# Nanobody variants against an Actinomadura monooxygenase

The target was the antibiotic biosynthesis monooxygenase from Actinomadura.

Target sequence: MQKINIVRYQARPERADENQRLIEDVMAELGRDDPGGVRYAAFRLDGDTFLHIVVSEDGRDVLPSVPAFQEFQRELGDRLVPGTLSRTPAAQVGAYGFAAAEAAATAG

Starting nanobody, numbered sequentially along the chain: QLQLVESGGGLVQAGGSLRLSCTASGSVGYMGWFRQGPGKEREFVAYINVKWGKIYYADSVKGRFTISRDNAKNTLYLQMNSLKSEDTAVYYCAALDSNFPFREVWGKGTRVTVSS

Co-folded model of the target and the binder:
């Protein structure tokens, strides 16, 4: 059983580029190690707002064990505008053109 | 699961002082105080980054409020001096959980009433 959380927060303007770079490092490490058990996308919106979509298999917390994610979290409190963080559980109502679509296109 | 417990609220005359405390049950990245006055939106008061000790205050409380932390007790304090009627609010402790991704936890709040 999967769990989906939508995360939104505003970064301080002077730390927003760093926040993005740290997220990119997480994605690169996940791409190299391919640990499974998580699907993860992140977006940078206007106003230095970040949106994360985190999908976890039930009973598995993959991200806390990923070194790049630990680095992302280490100073997150200093990069956030306090009080702007929300973490909302969600149900998937559909998806089109995400990672599975690329795999299907190449496999035929 | 991270829990926060606030205490120290009460009724105080204008010009008086109160000390709020907030104890966290687990590891946190930051801890801070927010407040919500009658008919108002919740607003930032003060916070501290736990690792580096960096402290931030809202302009409305600078010079009157002091935030501090007892690391051994995992407890955050807010010393409120020179209280004014506009400081009347429910004060909430908030913390960023270090052990769960993207979890900000809020206490139930403690009421501060400043009478003239």

Every structure and binding effect described here was computed rather than measured.

## 1. Y47→D

We began with the nanobody substitution Y47→D, and computed binding went down sharply. In the parent, meaning the best design so far, Y47 had rested on target P82 and hydrogen-bonded to the backbone of target G77. The variant could not be placed reliably, perhaps because a short, charged aspartate made a poor partner for a proline ring.

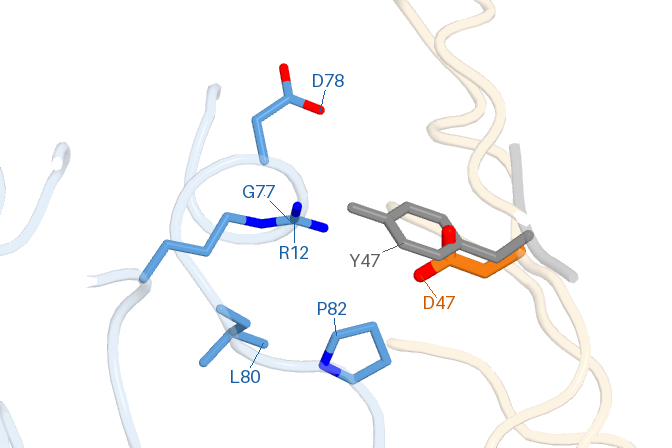
Y47→D, with the old side chain in gray, the new one in orange, and target R12, G77, D78, L80 and P82 in blue. Throughout, dashed lines are the polar contacts of just the one model drawn; the text counts only contacts that most of the models share.

## 2. L96→V

With L96→V in the binder, computed binding went down. The leucine had only grazed target L76, G77 and L85, and the variant had no dependable binding geometry. Such faint contacts explained little, although a shorter, branched side chain may have altered the support for the binder loop that followed.

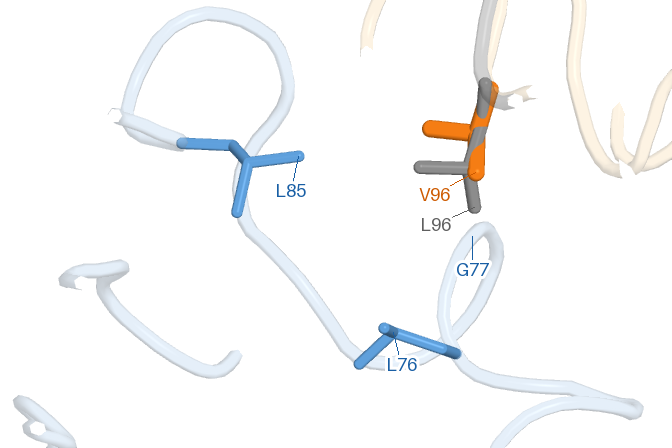
L96→V beside target L76, G77 and L85.

## 3. W52→T/K54→E

The binder pair W52→T/K54→E raised computed binding and became the new parent. W52 had brushed target E75 and D78, whereas threonine brushed only D78. K54 had lacked a steady partner, and glutamate just reached target R12. Elsewhere, binder E104 gained packing and a backbone hydrogen bond with target G83.

A negative charge near R12 was plausibly helpful, but since the substitutions came together, we could credit neither alone.

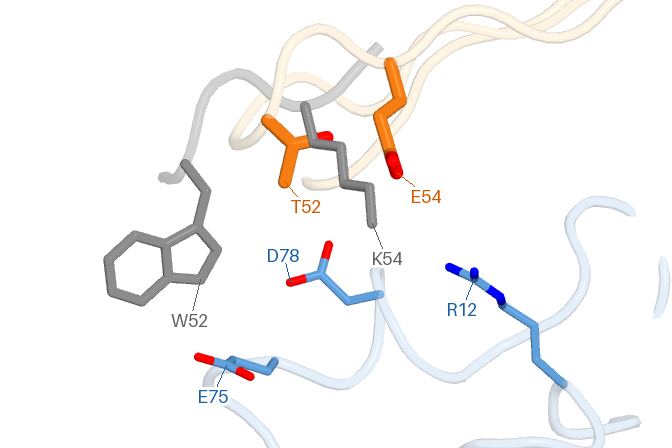
W52→T/K54→E with target R12, E75 and D78.

## 4. Y30→F/R103→S

Next came Y30→F/R103→S, and computed binding fell steeply. Binder Y30 had lain against target G77, L80 and P82, while binder R103 had sat near the similarly charged target R87. Serine might have eased that repulsion, but the variant gave no trustworthy pose in which to look for it.

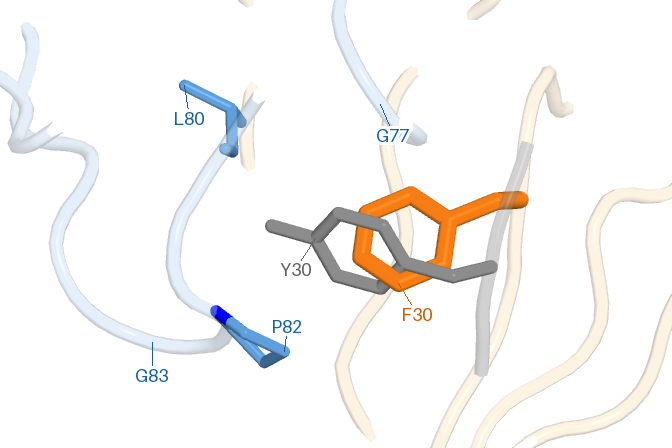
The Y30→F substitution with target G77, L80, P82 and G83.

## 5. L96→I/R103→Y

Combining L96→I/R103→Y sent computed binding far down. In this parent, L96 had packed against target L80, and R103 had neighbored target R87. Isoleucine kept the hydrophobic character but branched closer to the backbone, while tyrosine traded charge for a ring. With the variant's placement uncertain, we could not tell which change mattered more.

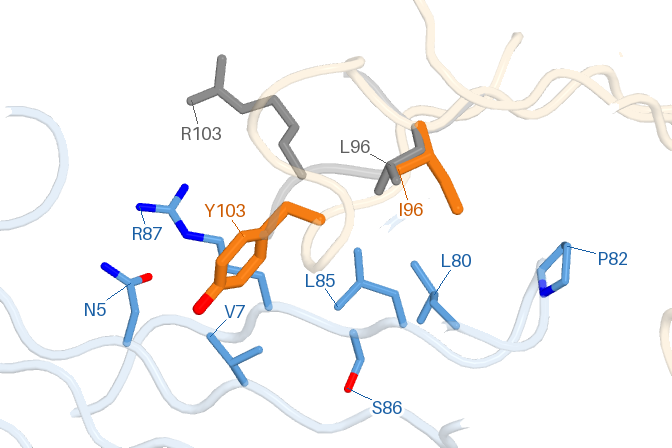
L96→I/R103→Y laid onto the parent's pose, with target residues including L80, L85 and R87.

## 6. Y30→M

The single substitution Y30→M caused a large drop in computed binding. No convincing complex emerged once methionine replaced the binder ring that had covered target G77, L80 and P82. Both side chains offered nonpolar surface, so the result suggested that this patch needed something more, perhaps a flat, rigid face.

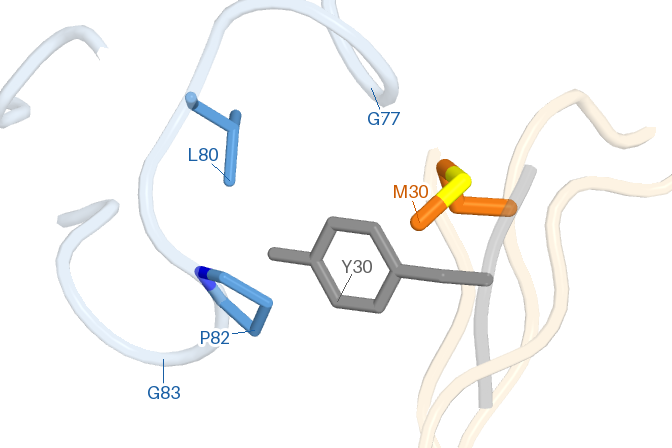
Y30→M near target G77, L80, P82 and G83.

## 7. Y30→F

What about Y30→F on its own? Computed binding went down. Phenylalanine still touched target G77, but it met D78 in place of L80 and P82. Binder L96 also lost target L80, and binder E104 lost its hold on target G83. Meanwhile, binder F44 picked up target P82, and binder E54 came near the like charge of target D78.

Notice that removing just a hydroxyl rearranged contacts well beyond the site. It may have helped seat the ring, even without an evident hydrogen bond to the target.

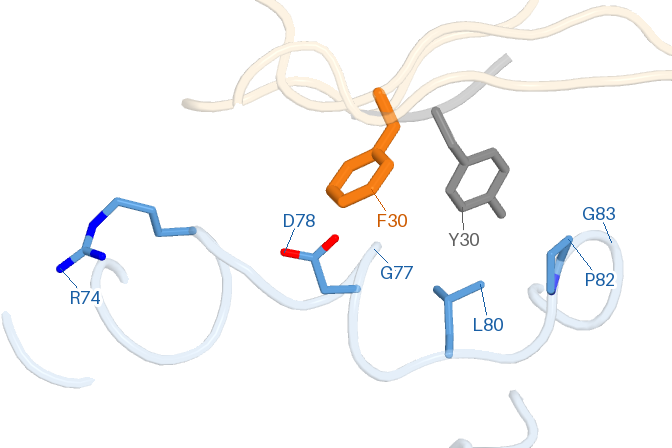
Y30→F among target residues including G77, D78, L80 and P82.

## 8. Y30→F/Y47→K

For Y30→F/Y47→K, computed binding plunged. Both binder tyrosines had leaned on target P82, and without them the prediction settled on no clear arrangement. Since Y30→F alone had cost less, lysine probably added to the damage, echoing the earlier result with a charge at position 47.

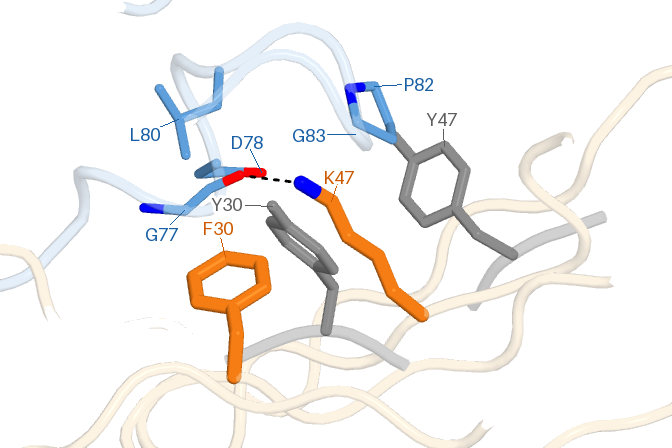
Y30→F/Y47→K with target G77, D78, L80, P82 and G83.

## 9. Y30→V/P101→F

The variant Y30→V/P101→F lowered computed binding greatly. It altered two contact areas at once: binder Y30 had covered target G77, L80 and P82, and binder P101 had met target P64 and F69. The new contacts could not be read with confidence. Losing the tyrosine ring, losing proline's backbone constraint or adding bulk could each have contributed.

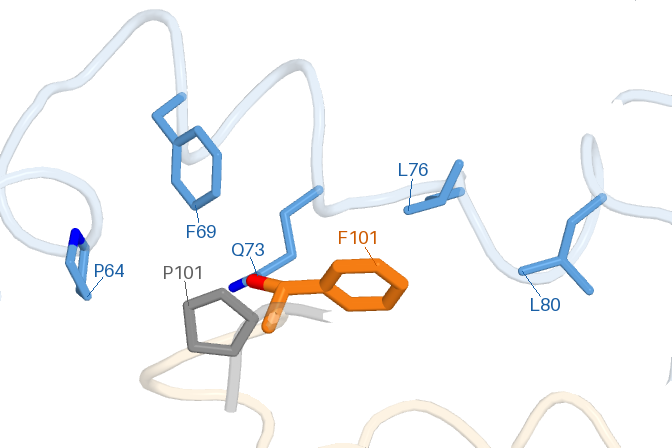
The P101→F substitution with target P64, F69, Q73, L76 and L80.

## 10. R103→G

When the binder carried R103→G, computed binding declined. Glycine removed the positive charge beside target R87 and made no lasting contact itself. The backbone of binder F100 gained a hydrogen bond to target Q73, and binder K51 left the like charge of target R74. However, binder Y30 lost target G77, and binder F34 lost target P82.

So removing an apparent repulsion was not enough. One possible reason was that glycine left the loop too flexible.

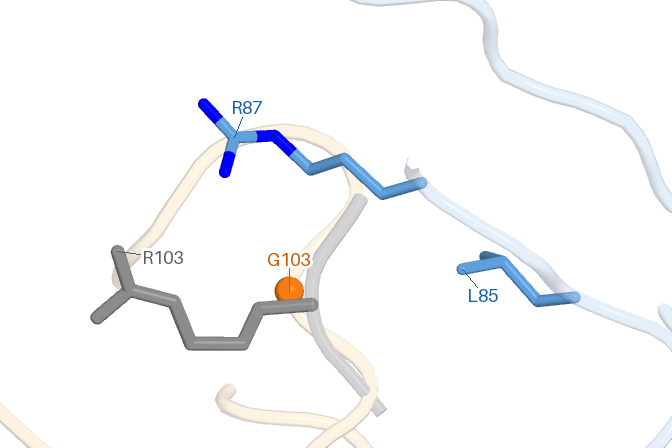
R103→G next to target L85 and R87.

## 11. P101→Y/R103→Y

Two tyrosines, P101→Y/R103→Y, brought computed binding down. Binder Y101 kept proline's contacts with target P64 and F69, added L63 and Q73, and hydrogen-bonded to D61 and, through its backbone, to R87. Binder Y103 merely skimmed target L85, where arginine had sat near R87.

The richer contacts did not explain the decline. Any cost in loop shape could have come from either substitution.

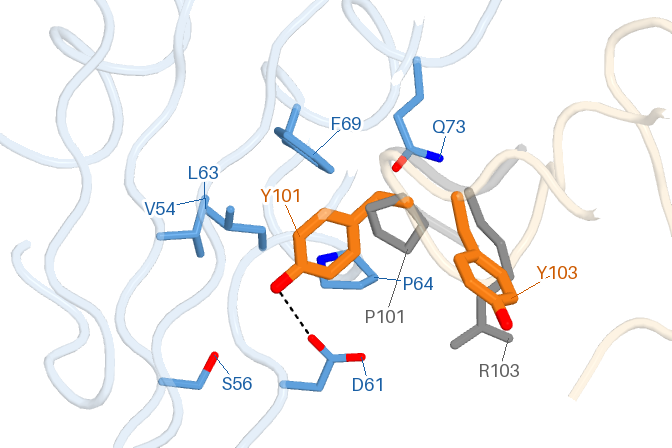
P101→Y/R103→Y with target residues including D61, L63, P64, F69 and Q73.

## 12. K51→R

With K51→R, computed binding went up, and the substitution was carried forward. The binder's lysine had formed a salt bridge with target E75 while lying close to the positive target R74. Arginine packed against E75 and bridged to target D78, without that close approach to R74. The charge was the same, so arginine's longer reach and broader charged tip probably suited this acidic stretch of helix.

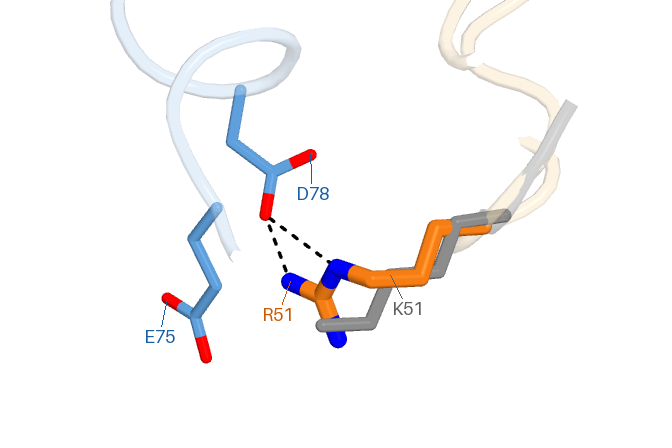
K51→R with target E75 and D78.

## 13. N49→Y

N49→Y pushed computed binding up and gave us a new parent. The binder's asparagine had hydrogen-bonded to target D78. Tyrosine spread across target R12, G77, D78 and P82 and hydrogen-bonded to the backbone of L80. Binder Y56 also gained a hydrogen bond to target R12.

There were losses: binder R51 stopped packing against target E75, and binder P101 gave up a backbone hydrogen bond to target R87. A broad ring with a polar tip apparently more than compensated.

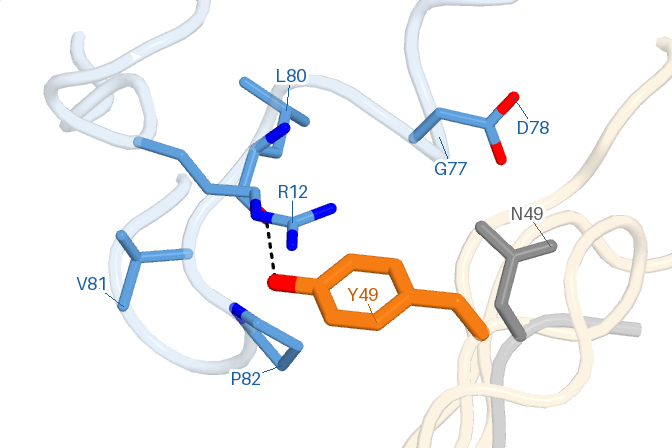
N49→Y amid target R12, G77, D78, L80, V81 and P82.

## 14. Y49→D

At the same binder position, Y49→D drove computed binding sharply down. Tyrosine's broad packing and its bond to target L80 disappeared. Aspartate touched only target D78, hydrogen-bonding to its backbone but placing two negative charges together. Binder R51 lost a salt bridge with target E75, and binder W106 lost target G83.

New contacts elsewhere, including binder Y47 with target R12, did not make up the difference. Lost packing and charge repulsion were the likely causes.

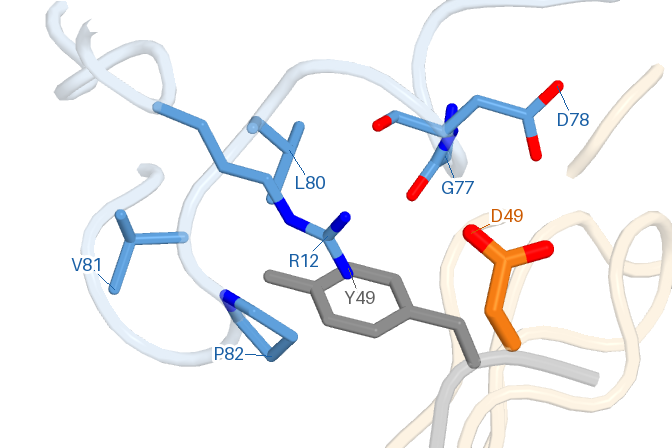
Y49→D with target R12, G77, D78, L80, V81 and P82.

## 15. Y56→F/S98→L

After Y56→F/S98→L, computed binding held about level, so the parent stayed. Binder F56 could not keep tyrosine's hydrogen bond to target R12 and only grazed it. Binder S98 had lightly touched target Q73, whereas leucine found no regular partner. The backbone of binder P101 regained its bond to target R87. The bond to R12 therefore looked dispensable, though opposing effects might have cancelled.

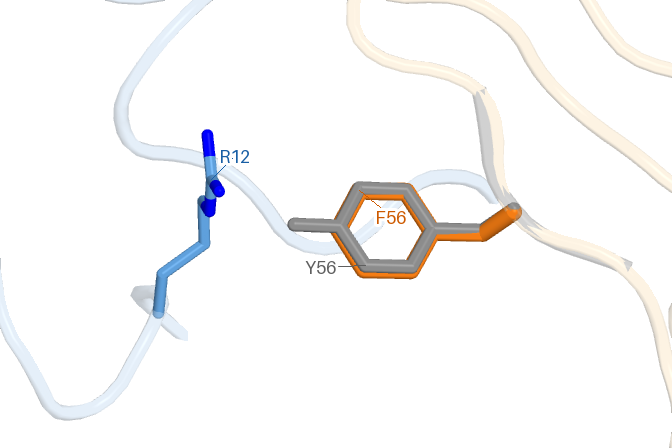
The Y56→F substitution beside target R12.

## 16. Y47→V

Y47→V left computed binding essentially unchanged and was not kept. Valine rested on target P82 as tyrosine had, and binder R51 regained packing against target E75. Recall that aspartate here had been very costly, though in an earlier parent. The contrast suggested that nonpolar contact mattered more than the ring itself.

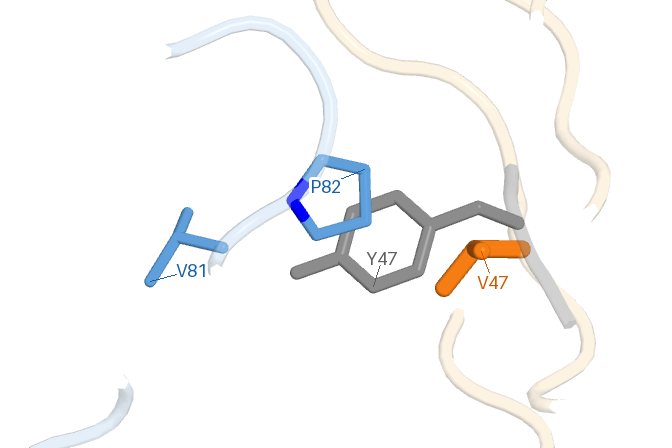
Y47→V beside target V81 and P82.

## 17. E104→F

On the substitution E104→F, computed binding dropped a long way. The binder's glutamate had packed against target G83 and L85 and hydrogen-bonded to the G83 backbone. Phenylalanine lost that bond and scarcely reached either residue. Binder F102 also lost target Y9 and L85, and binder W106 lost target G83, although binder L96 and S98 gained contacts with target L76 and Q73, respectively. Glutamate may thus have been an anchor that positioned its neighbors.

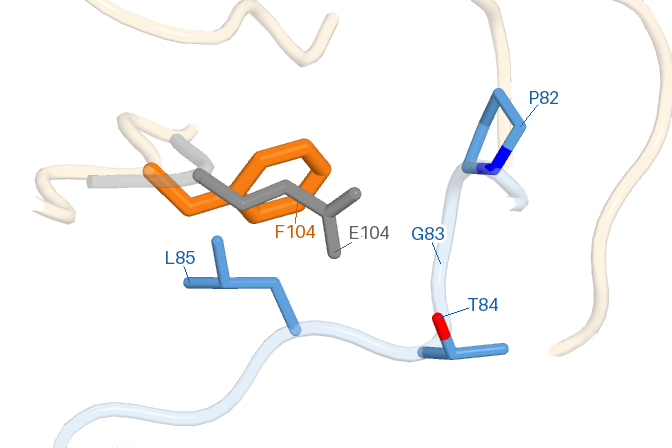
E104→F with target P82, G83, T84 and L85.

## 18. Y47→I

With Y47→I, computed binding stayed about where it was, and the parent was retained. Isoleucine preserved the contact with target P82, and binder R51 again picked up packing against target E75. As with valine, a smaller hydrophobic side chain seemed sufficient.

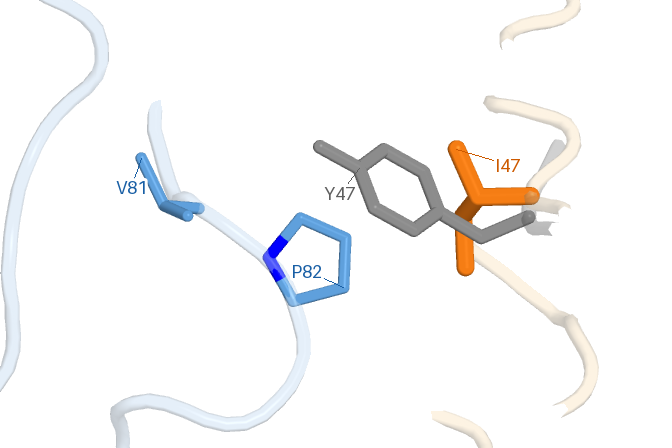
Y47→I beside target V81 and P82.

## What the predictions favored

The best design overall was variant 13, which carried N49→Y/K51→R/W52→T/K54→E. Its computed binding stood far above that of the start, and its interface was predicted with confidence.

Final sequence: QLQLVESGGGLVQAGGSLRLSCTASGSVGYMGWFRQGPGKEREFVAYIYVRTGEIYYADSVKGRFTISRDNAKNTLYLQMNSLKSEDTAVYYCAALDSNFPFREVWGKGTRVTVSS

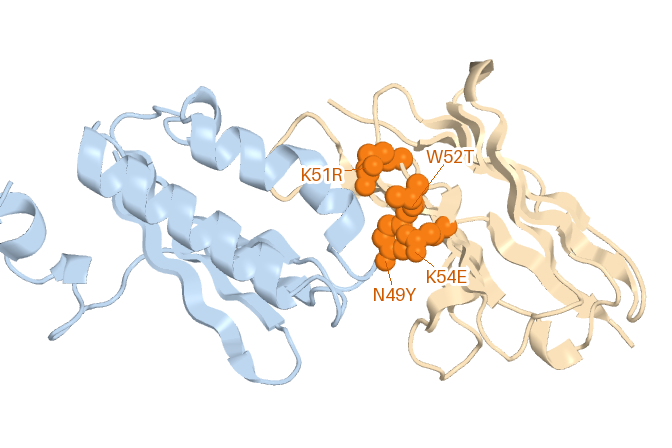
The whole final complex, with the target in pale blue, the binder in pale orange, and the side chains of N49→Y/K51→R/W52→T/K54→E as orange spheres.

So what did this target want? Along its stretch from G77 to P82, the predictions favored tyrosines at binder positions 30 and 49, both packing broadly and the latter also bonding to the backbone. They preferred leucine to valine at binder position 96, while tyrosine, valine and isoleucine served about equally at 47.

Binder F102 filled a largely hydrophobic patch of target V7, Y9, H52, F69, F72, L76 and L85. It was never varied, so its importance was inferred from contacts alone. Around it, the predictions favored keeping binder P101 and R103, although P101 was changed only in pairs, and especially E104, with its bond to target G83.

Among the charged contacts, they favored arginine at binder position 51, which bridged target E75 and D78 in the final model. They also favored the binder pair T52 and E54, with the glutamate ending up in a salt bridge to target R12.

The things to avoid in the binder, by these predictions, were charge at 47, aspartate at 49, glycine at 103, phenylalanine at 104, and every tested replacement for Y30.